A histidine on one of the target's helices stands among aromatic side chains from the binder's CDR1 and CDR2. The target is a starter acyltransferase (SAT) domain-containing protein from Peronosporaceae, possibly just one domain of it, and the binder is a 116-residue nanobody. All structures and effects on binding here are computed predictions, not laboratory measurements.

Target sequence: MQAVTNQQTIPCYPPFAIAPGAASKRTGLNVFVISWEDVLAPMSFLATRIGLQPTRSSLEAAKAAYVQDRYLQQALASVEEETIEFLRIAATLGPVFIVTEKSVRYMETTCVAFFPRLAHWLASAVLAMDTTQQFRVRVLAASQKFANILESSAWLARMYQQIVKIAVCEVHGISIANAGALIHAQKLLQYRESGTLGLVSISAAAIHQAASLRAFDVAPYSIPKAVHVPGGDPSSALNLEHFFAQLRTLQGYISSVAAHNSAFSMSL

Starting nanobody: EVQLVESGGGLVQPGRSLTLSCAASGFTISIFYVGWYRQAPGKQRELVAAIFLEWKKYADSVKGRFTISRDNAKNSIYLQMNSLRPEDTALYYCAAIRAFYDIQYWGQGTQVTVSS

In silico complex, binder last:
Amino acid sequence: MQAVTNQQTIPCYPPFAIAPGAASKRTGLNVFVISWEDVLAPMSFLATRIGLQPTRSSLEAAKAAYVQDRYLQQALASVEEETIEFLRIAATLGPVFIVTEKSVRYMETTCVAFFPRLAHWLASAVLAMDTTQQFRVRVLAASQKFANILESSAWLARMYQQIVKIAVCEVHGISIANAGALIHAQKLLQYRESGTLGLVSISAAAIHQAASLRAFDVAPYSIPKAVHVPGGDPSSALNLEHFFAQLRTLQGYISSVAAHNSAFSMSL
Amino acid sequence: EVQLVESGGGLVQPGRSLTLSCAASGFTISIFYVGWYRQAPGKQRELVAAIFLEWKKYADSVKGRFTISRDNAKNSIYLQMNSLRPEDTALYYCAAIRAFYDIQYWGQGTQVTVSS
């Protein structure tokens, strides 16, 4: 398993709340950072099958093609159910962050158009910290387009690091507004000695895989658990069926990943 | 500037009806998951009804008695509550959620009390 090769100063975390319930103070907390593209939604398949691109005209054309294709509607609805089930299972095991370097508008618009039940489920899942024993599911997406891959990679790396900081604060009930460097450091030392933080990253694209390693710079005591998926391959005759099977595999695997006590990297 | 303001609550006899209103300002509700939640004393907050796009959801305990609706022109949502029962007594909150932006807005709540 890869360890981070450089160190960074740990800044203050943004505020967050810990989900209520019997498992809210667990020593084996796992944080799940899950890429949107080709892990939760078959975006490469949609690009190939109905021409979906991050432009207004291609989105409208793709929506029109989708409305006319009942088989595609049924197939995507089946995939959507598996995505919901996977997220639901993950949220019983720890906080979940869905990450994309695409714009939040693009992600929302495509999810609403092609995965409306998932869009609805995410809205209710965001409230878990207030009303259920499940952990909160959050989306972290760019508010703007980036000029180049270097800028988007840097933003994404910062988001992976921010997620780790949020998770540490959540475990210890620390408000970022009240956490000084001394208090934060002391809680991190206490966490190291009494429990472990699992950082589970599930990604398809190399940019997410590379960026997720930057989280270890902020929390070198954490246990990185990287799961790489090949994503949707549009050249395969079973491309959407492969994506469906991949989701089912992730569902069955995620509890074992959470329980595992050492670092690893694997590909499905 | 961002506000959700509930109105229409009050004291009512069992079997009667009430209409709750929630007016939104500072944002457009049509692209939000919007709904009504309630909390009775000593109980957890629970979903009553929600509307997202054309999809509606109701709690089992209110199905057939309550109807949620949205008026995009007035930037408002409504809850028509018919055949009210004492167990419907609660503080009713309007909420607007935009999960992809990690946004949730809540109203202050309006009290509904159903008793003789």
């Amino acid at each position: 398993m890869q360890a981070v090769t450089n160190q960074q100063t740990i800044p203050c975390y943004p505020p967050f709340a810990i989900a209520p319930g019997a498992a809210s103070k667990r020593t084996g907390l796992n944080v799940f950072v899950i890429s949107w593209e080709d892990v939760l939604a078959p975006m490469s398949f949609l690009a190939t099958r109905i021409g979906l691109q991050p432009t207004r005209s291609s989105l409208e054309a793709a929506k029109a093609a989708y409305v006319q294709d009942r088989y595609l509607q049924q197939a995507l609805a089946s995939v959507e159910e598996e995505t919901i089930e996977f997220l639901r299972i993950a949220a019983t095991l720890g906080p979940v962050f869905i990450v994309t370097e695409k714009s939040v508008r693009y992600m929302e618009t495509t999810c609403v158009a092609f995965f409306p039940r998932l869009a609805h489920w995410l809205a209710s899942a965001v409230l878990a910290m207030d009303t259920t024993q499940q952990f909160r599911v959050r989306v972290l997406a760019a508010s703007q387009k980036f000029a180049n891959i270097l800028e988007s990679s840097a933003w994404l790396a910062r988001m992976y690091q921010q997620i780790v900081k949020i998770a540490v604060c959540e475990v210890h009930g620390i408000s970022i507004a009240n956490a000084g460097a001394l208090i934060h450091a002391q809680k991190l030392l206490q966490y190291r000695e009494s429990g472990t933080l699992g950082l589970v990253s599930i990604s398809a694209a190399a940019i997410h895989q590379a960026a997720s390693l930057r989280a270890f710079d902020v929390a070198p005591y954490s246990i990185p658990k990287a799961v790489h998926v090949p994503g949707g391959d549009p050249s395969s005759a079973l491309n959407l069926e492969h994506f469906f099977a991949q989701l089912r595999t992730l569902q069955g695997y995620i509890s074992s990943v959470a329980a595992h006590n050492s670092a690893f990297s694997m590909s499905l | 500037e961002v506000q959700l303001v509930e109105s229409g609550g009050g004291l009512v006899q069992p079997g009667r009806s009430l209409t709750l209103s929630c007016a939104a300002s500072g944002f457009t509700i049509s692209i939000f998951y919007v709904g009504w939640y309630r909390q009775a004393p000593g109980k957890q907050r629970e979903l009553v009804a929600a509307i997202f796009l054309e999809w509606k959801k109701y709690a089992d305990s209110v199905k057939g008695r309550f109807t949620i609706s949205r008026d995009n022109a007035k930037n408002s949502i409504y809850l028509q509550m018919n055949s009210l029962r004492p167990e419907d007594t609660a503080l009713y909150y309007c909420a607007a959620i935009r999960a992809f932006y990690d946004i949730q807005y809540w109203g202050q709540g309006t009290q509904v009390t159903v008793s003789s």

Numbering runs sequentially along each chain and follows no antibody scheme. The histidine is target His120, met by binder Tyr33, Phe52, Trp55 and Lys57. In CDR3, Phe100 lies against a mostly nonpolar target patch of Met107, Glu108, Cys111, Ala119, Leu122 and Val139, while Arg98 forms a salt bridge with that glutamate. Binder Tyr37, Ile97 and Trp106 gather around target Leu127. Each candidate is made from, and compared with, the best design so far, called the parent sequence.

## Candidate 1: F52Y/W55F

Grafting F52Y/W55F onto the starting sequence greatly improves its predicted grip on the target. Both CDR2 positions keep their partners: Tyr52 rests against target Ala119 and His120, and Phe55 against His120. Nearby, binder Tyr33 gains target Ser124, while binder Arg98 and Phe100 lose packing against target Glu108 and Val139, respectively.

One swap adds a hydroxyl and the other shrinks a ring system, leaving the histidine's surroundings aromatic. The contacts do not explain so large a gain, and this candidate cannot separate the swaps. Both carry forward.

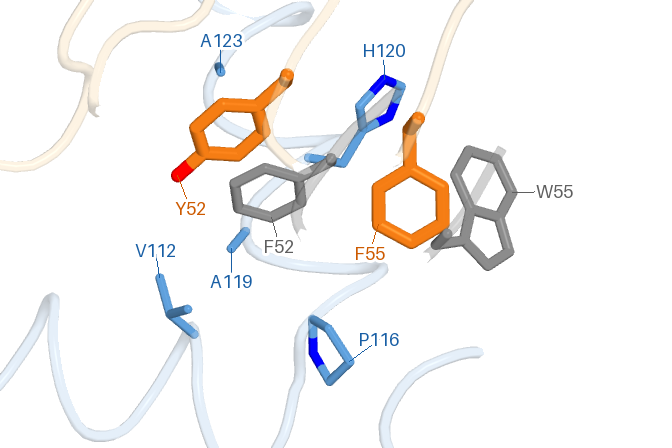
F52Y/W55F near target Ala119 and His120, with old side chains in gray, new ones in orange and target residues in blue. In every panel, a dashed line is a polar contact in that particular model; only those that persist from model to model count as bonds in the text.

## Candidate 2: I103T

I103T versus the parent sequence in predicted binding: advantage to the parent. Ile103 in CDR3 only grazes target Tyr13, and the smaller, more polar threonine finds no lasting partner. The binder shifts, so its Asp102 loses a backbone hydrogen bond to Tyr13, its Gln104 leaves the same residue, and framework Arg45 leaves target Phe16. Binder Phe100 does regain target Val139.

The isoleucine may matter more for positioning the loop than for its own contact. It stays.

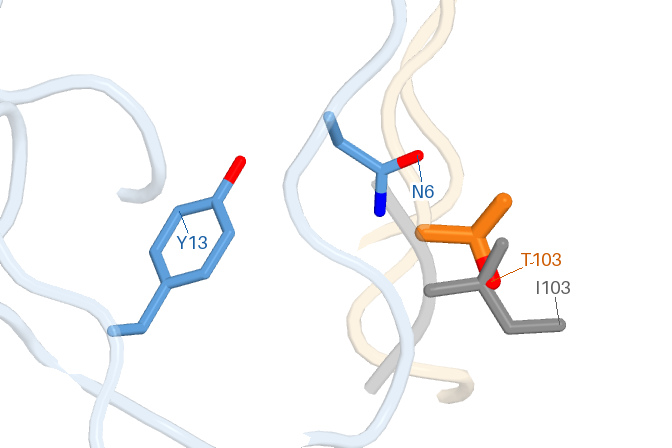
I103T with target Asn6 and Tyr13.

## Candidate 3: F100M

For the F100M variant, predicted affinity falls sharply relative to the parent sequence. Methionine still reaches target Met107, Glu108, Cys111 and Leu122, but misses Ala119. Binder Tyr101 gains a hydrogen bond to target Glu108, and binder Asp102 moves its salt bridge from target Arg138 to Arg136. Contacts with target Tyr13 and Phe16 are also lost.

Hydrophobic character alone seems insufficient here, perhaps because a flexible chain fills the patch less well than a flat, rigid ring. Phe100 stays.

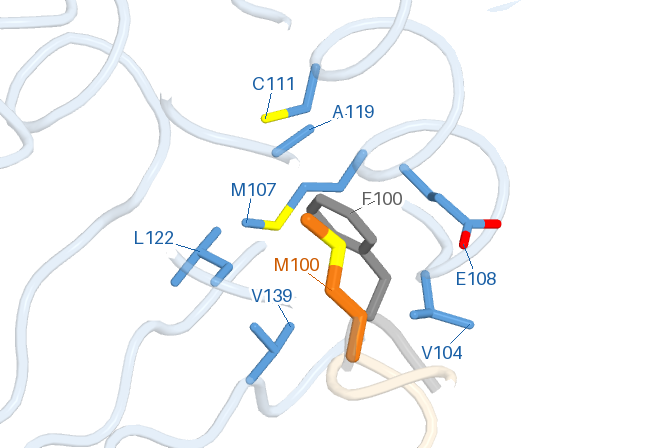
F100M among target Met107, Glu108, Cys111, Ala119 and Leu122.

## Candidate 4: K57D

With K57D, the modelled hold of the binder on the target tightens. In the current parent sequence, Lys57 of CDR2 has no consistent target contact, whereas aspartate both touches target His120 and hydrogen-bonds to it. Elsewhere, binder Asp102 gains a salt bridge with target Arg136 and loses its backbone bond to Tyr13, and binder Arg45 leaves target Phe16 and Met129.

A short carboxylate is a good acceptor for an imidazole NH, which plausibly explains the gain. Asp57 joins the parent sequence.

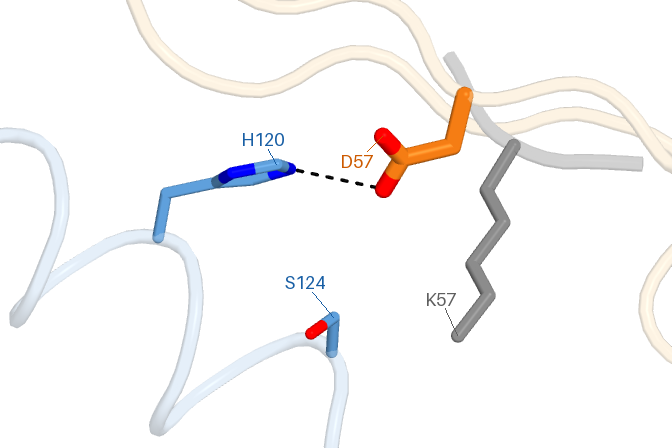
K57D with target His120 and Ser124.

## Candidate 5: D102N

On the matter of D102N, predicted binding is essentially unaffected. Removing the charge at this CDR3 position ends the salt bridge with target Arg136, but the asparagine hydrogen-bonds to the backbone of target Val139. One polar contact appears to compensate for the other. The parent sequence keeps Asp102.

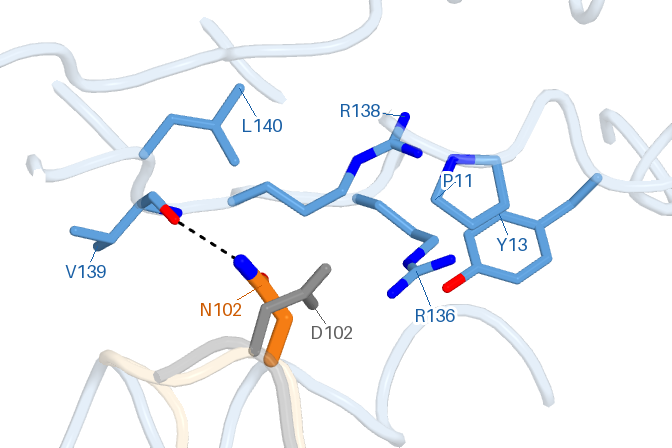
D102N near target Arg136, Arg138 and Val139.

## Candidate 6: Y33H/Y52I

Grafting Y33H/Y52I onto the parent sequence greatly loosens its predicted grip. In the parent, Tyr33 of CDR1 covers target His120, Ala123 and Ser124, and Tyr52 of CDR2 covers Ala119 and His120. The variant cannot be placed reliably on the target, so there are no new contacts to read.

A smaller, more polar ring and a branched aliphatic chain may remove too much of the flat surface facing this helix. Either swap or both could be responsible, and neither is kept.

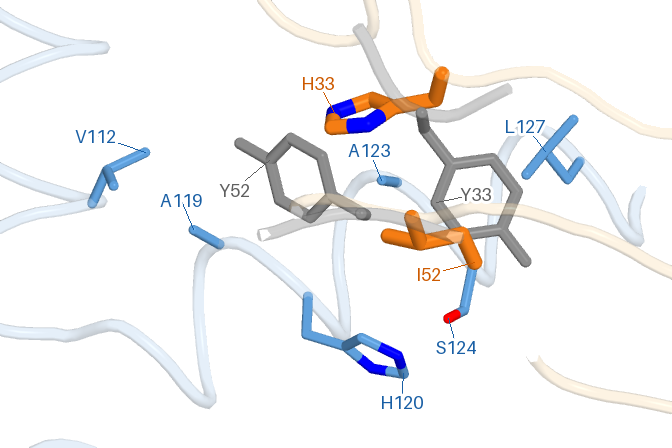
Y33H/Y52I with target Ala119, His120, Ala123 and Ser124.

## Candidate 7: F55T/D57Q

F55T/D57Q versus the parent sequence in computed binding: a large advantage to the parent. Binder Phe55 spans target Pro116, Arg117 and His120, while threonine only brushes the histidine. Gln57 keeps a hydrogen bond to His120 but lacks the aspartate's packing and charge. Contacts with target Ser124, Val126 and Arg136 also drop away, although binder Arg45 regains Met129.

A hydrogen bond to the histidine seems unable to make up for thinner packing around it, though the cost cannot be divided between the swaps. Both are dropped.

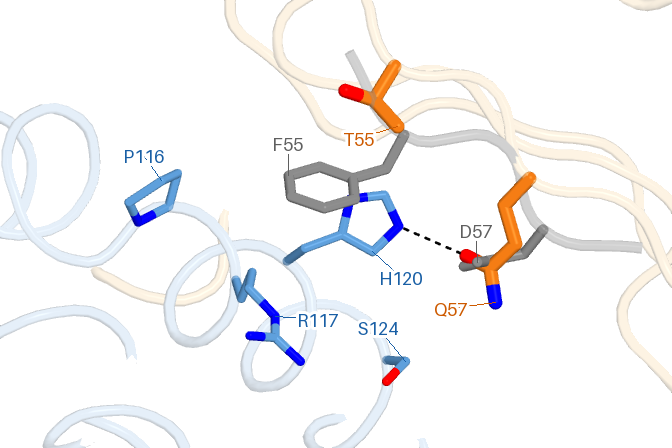
F55T/D57Q beside target Pro116, Arg117, His120 and Ser124.

## Candidate 8: I31D/D102N

For the I31D/D102N variant, predicted affinity stays about level with the parent sequence. Position 31 in CDR1 only skims target Glu108, as either isoleucine or aspartate. Binder Asn102 again trades the salt bridge with target Arg136 for a hydrogen bond to the Val139 backbone.

Since D102N alone is also level, I31D appears close to neutral, as suits a position at the rim of the interface. Neither swap carries forward.

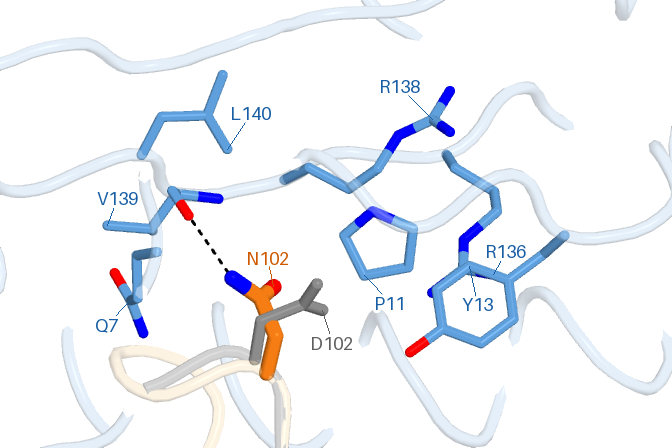
The D102N swap of this pair, with target Arg136, Arg138 and Val139.

## Candidate 9: F100V

With F100V, the predicted hold on the target loosens greatly. Valine keeps target Glu108 and Val139 and picks up Val104, but loses Met107, Cys111, Ala119 and Leu122. The short, branched side chain probably cannot reach the nonpolar surface that the phenyl ring covers. Phe100 remains.

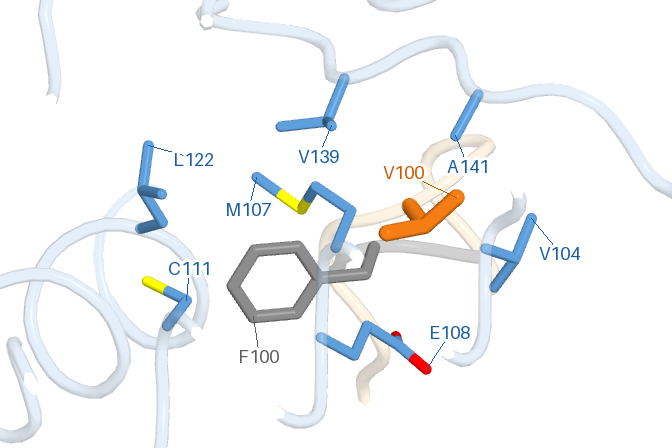
F100V with target Val104, Met107, Glu108, Cys111, Leu122 and Val139.

## Candidate 10: F55W

As for F55W, computed binding is about the same. Restoring the starting tryptophan preserves the contacts with target Pro116, Arg117 and His120, so either aromatic side chain seems to serve.

This points to F52Y as the likelier source of the gain in candidate 1, with the caveat that Asp57 is now present. The parent sequence keeps Phe55.

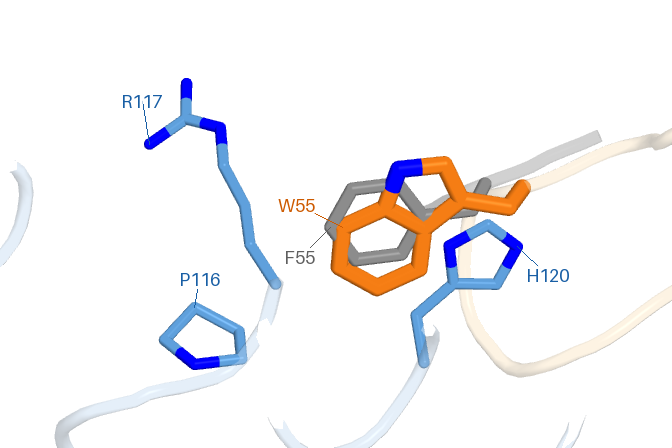
F55W against target Pro116, Arg117 and His120.

## Candidate 11: F100Q/D102M

Grafting F100Q/D102M onto the parent sequence loosens its modelled grip. Gln100 leaves target Met107, Glu108, Cys111 and Ala119, lying instead against Leu122, Ala123 and Val139, with a hydrogen bond between its backbone and that of Val139. Met102 replaces the salt bridge with packing along target Arg136 and Arg138. The binder shifts, gaining further contact with target Ala123 and Val139 but giving up some with Leu122, Val126 and Leu127.

The loss is milder than for F100M or F100V, possibly because the new arrangement partly compensates for the missing ring. The effects of the swaps are not separable, and neither is kept.

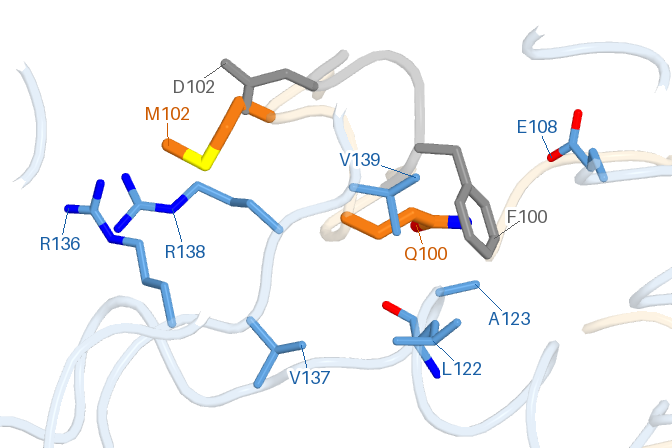
F100Q/D102M near target Leu122, Arg136, Arg138 and Val139, with the old binder laid onto the new pose.

## Candidate 12: F100Y

F100Y versus the parent sequence in predicted binding: the parent leads by a wide margin. Tyrosine keeps target Met107, Glu108, Leu122 and Val139 and adds Val104, but loses Cys111 and Ala119. Binder Tyr33, Ala99 and Tyr101 lose target His120, Leu122 and Glu108, respectively, while binder Tyr52 gains Ala123.

The only chemical difference is a hydroxyl at the ring's tip. The patch may offer it neither room nor a polar partner, displacing the ring and its neighbours. Phe100 stays.

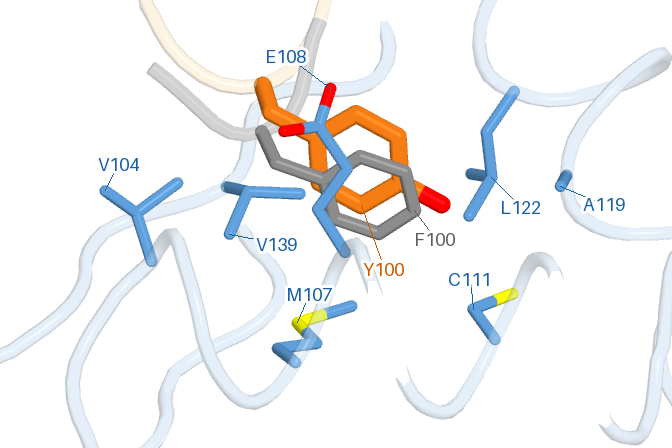
F100Y among target Val104, Met107, Cys111, Ala119 and Leu122.

## Candidate 13: I97L/Y101S

For the I97L/Y101S variant, expected affinity falls relative to the parent sequence. In CDR3, Leu97 meets target Val126 and Leu127 just as isoleucine does. Ser101 hardly reaches target Val104, whereas tyrosine lies against both Val104 and Glu108. Binder Ala99 also loses target Leu122 and Ala123, as binder Tyr52 picks up the latter.

The contacts suggest that the missing ring is the cost, but a change in branching at position 97 could also disturb the loop. Both swaps are dropped.

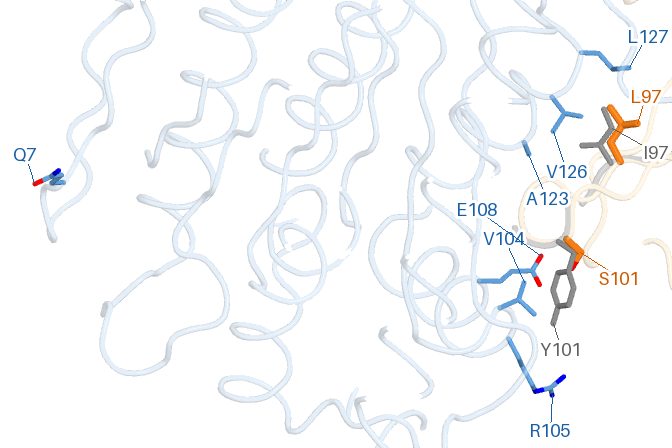
I97L/Y101S with target Val104, Glu108, Val126 and Leu127.

## Candidate 14: Y105V

With Y105V, the predicted hold on the target is essentially unchanged. Neither tyrosine nor valine makes a persistent target contact from this CDR3 position, which probably explains the tolerance. The parent sequence keeps Tyr105.

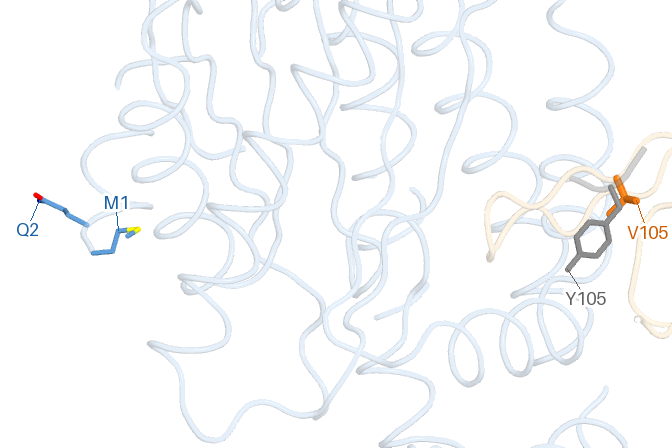
Y105V with target Met1 and Gln2.

## The resulting design

The best design is candidate 4, carrying F52Y/W55F/K57D, all in CDR2. It is predicted to bind far better than the starting nanobody, and its interface is modelled with confidence.

Final sequence: EVQLVESGGGLVQPGRSLTLSCAASGFTISIFYVGWYRQAPGKQRELVAAIYLEFKDYADSVKGRFTISRDNAKNSIYLQMNSLRPEDTALYYCAAIRAFYDIQYWGQGTQVTVSS

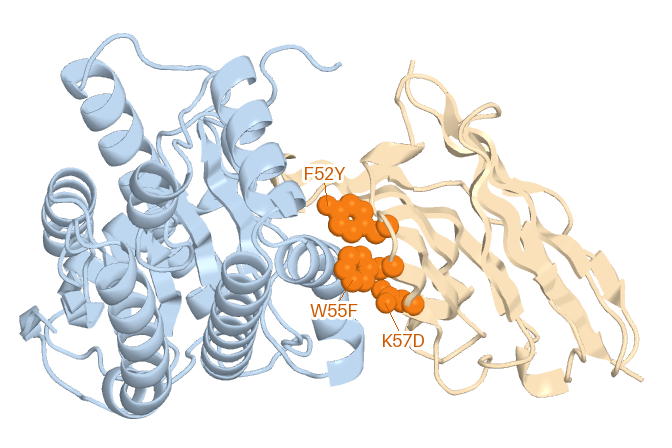
The whole final complex, with the target in pale blue, the binder in pale orange and the side chains changed by F52Y/W55F/K57D as orange spheres.

## What this target wants

Around target His120, the predictions favor aromatic packing together with a short hydrogen-bond acceptor: binder Tyr33 and Tyr52, phenylalanine or tryptophan at 55, and Asp57. On the patch around target Cys111, Ala119 and Leu122, they favor phenylalanine specifically at binder position 100. Every replacement tried there loses Ala119 and lowers predicted binding.

In the favored model, binder Tyr101 and Arg98 flank target Glu108 with a ring and a positive charge, while binder Tyr37, Ile97 and Trp106 give target Leu127 a hydrophobic cover. Of these, Tyr37, Arg98 and Trp106 are never varied. The binder tolerates asparagine at 102, valine at 105 and, alongside Asn102, aspartate at 31.

The predictions argue against a smaller, flexible or hydroxylated side chain at binder position 100, and against the ring-trimming pairs Y33H/Y52I, F55T/D57Q and I97L/Y101S. They also disfavor I103T, a reminder that a residue with little direct contact may still help set how the binder sits.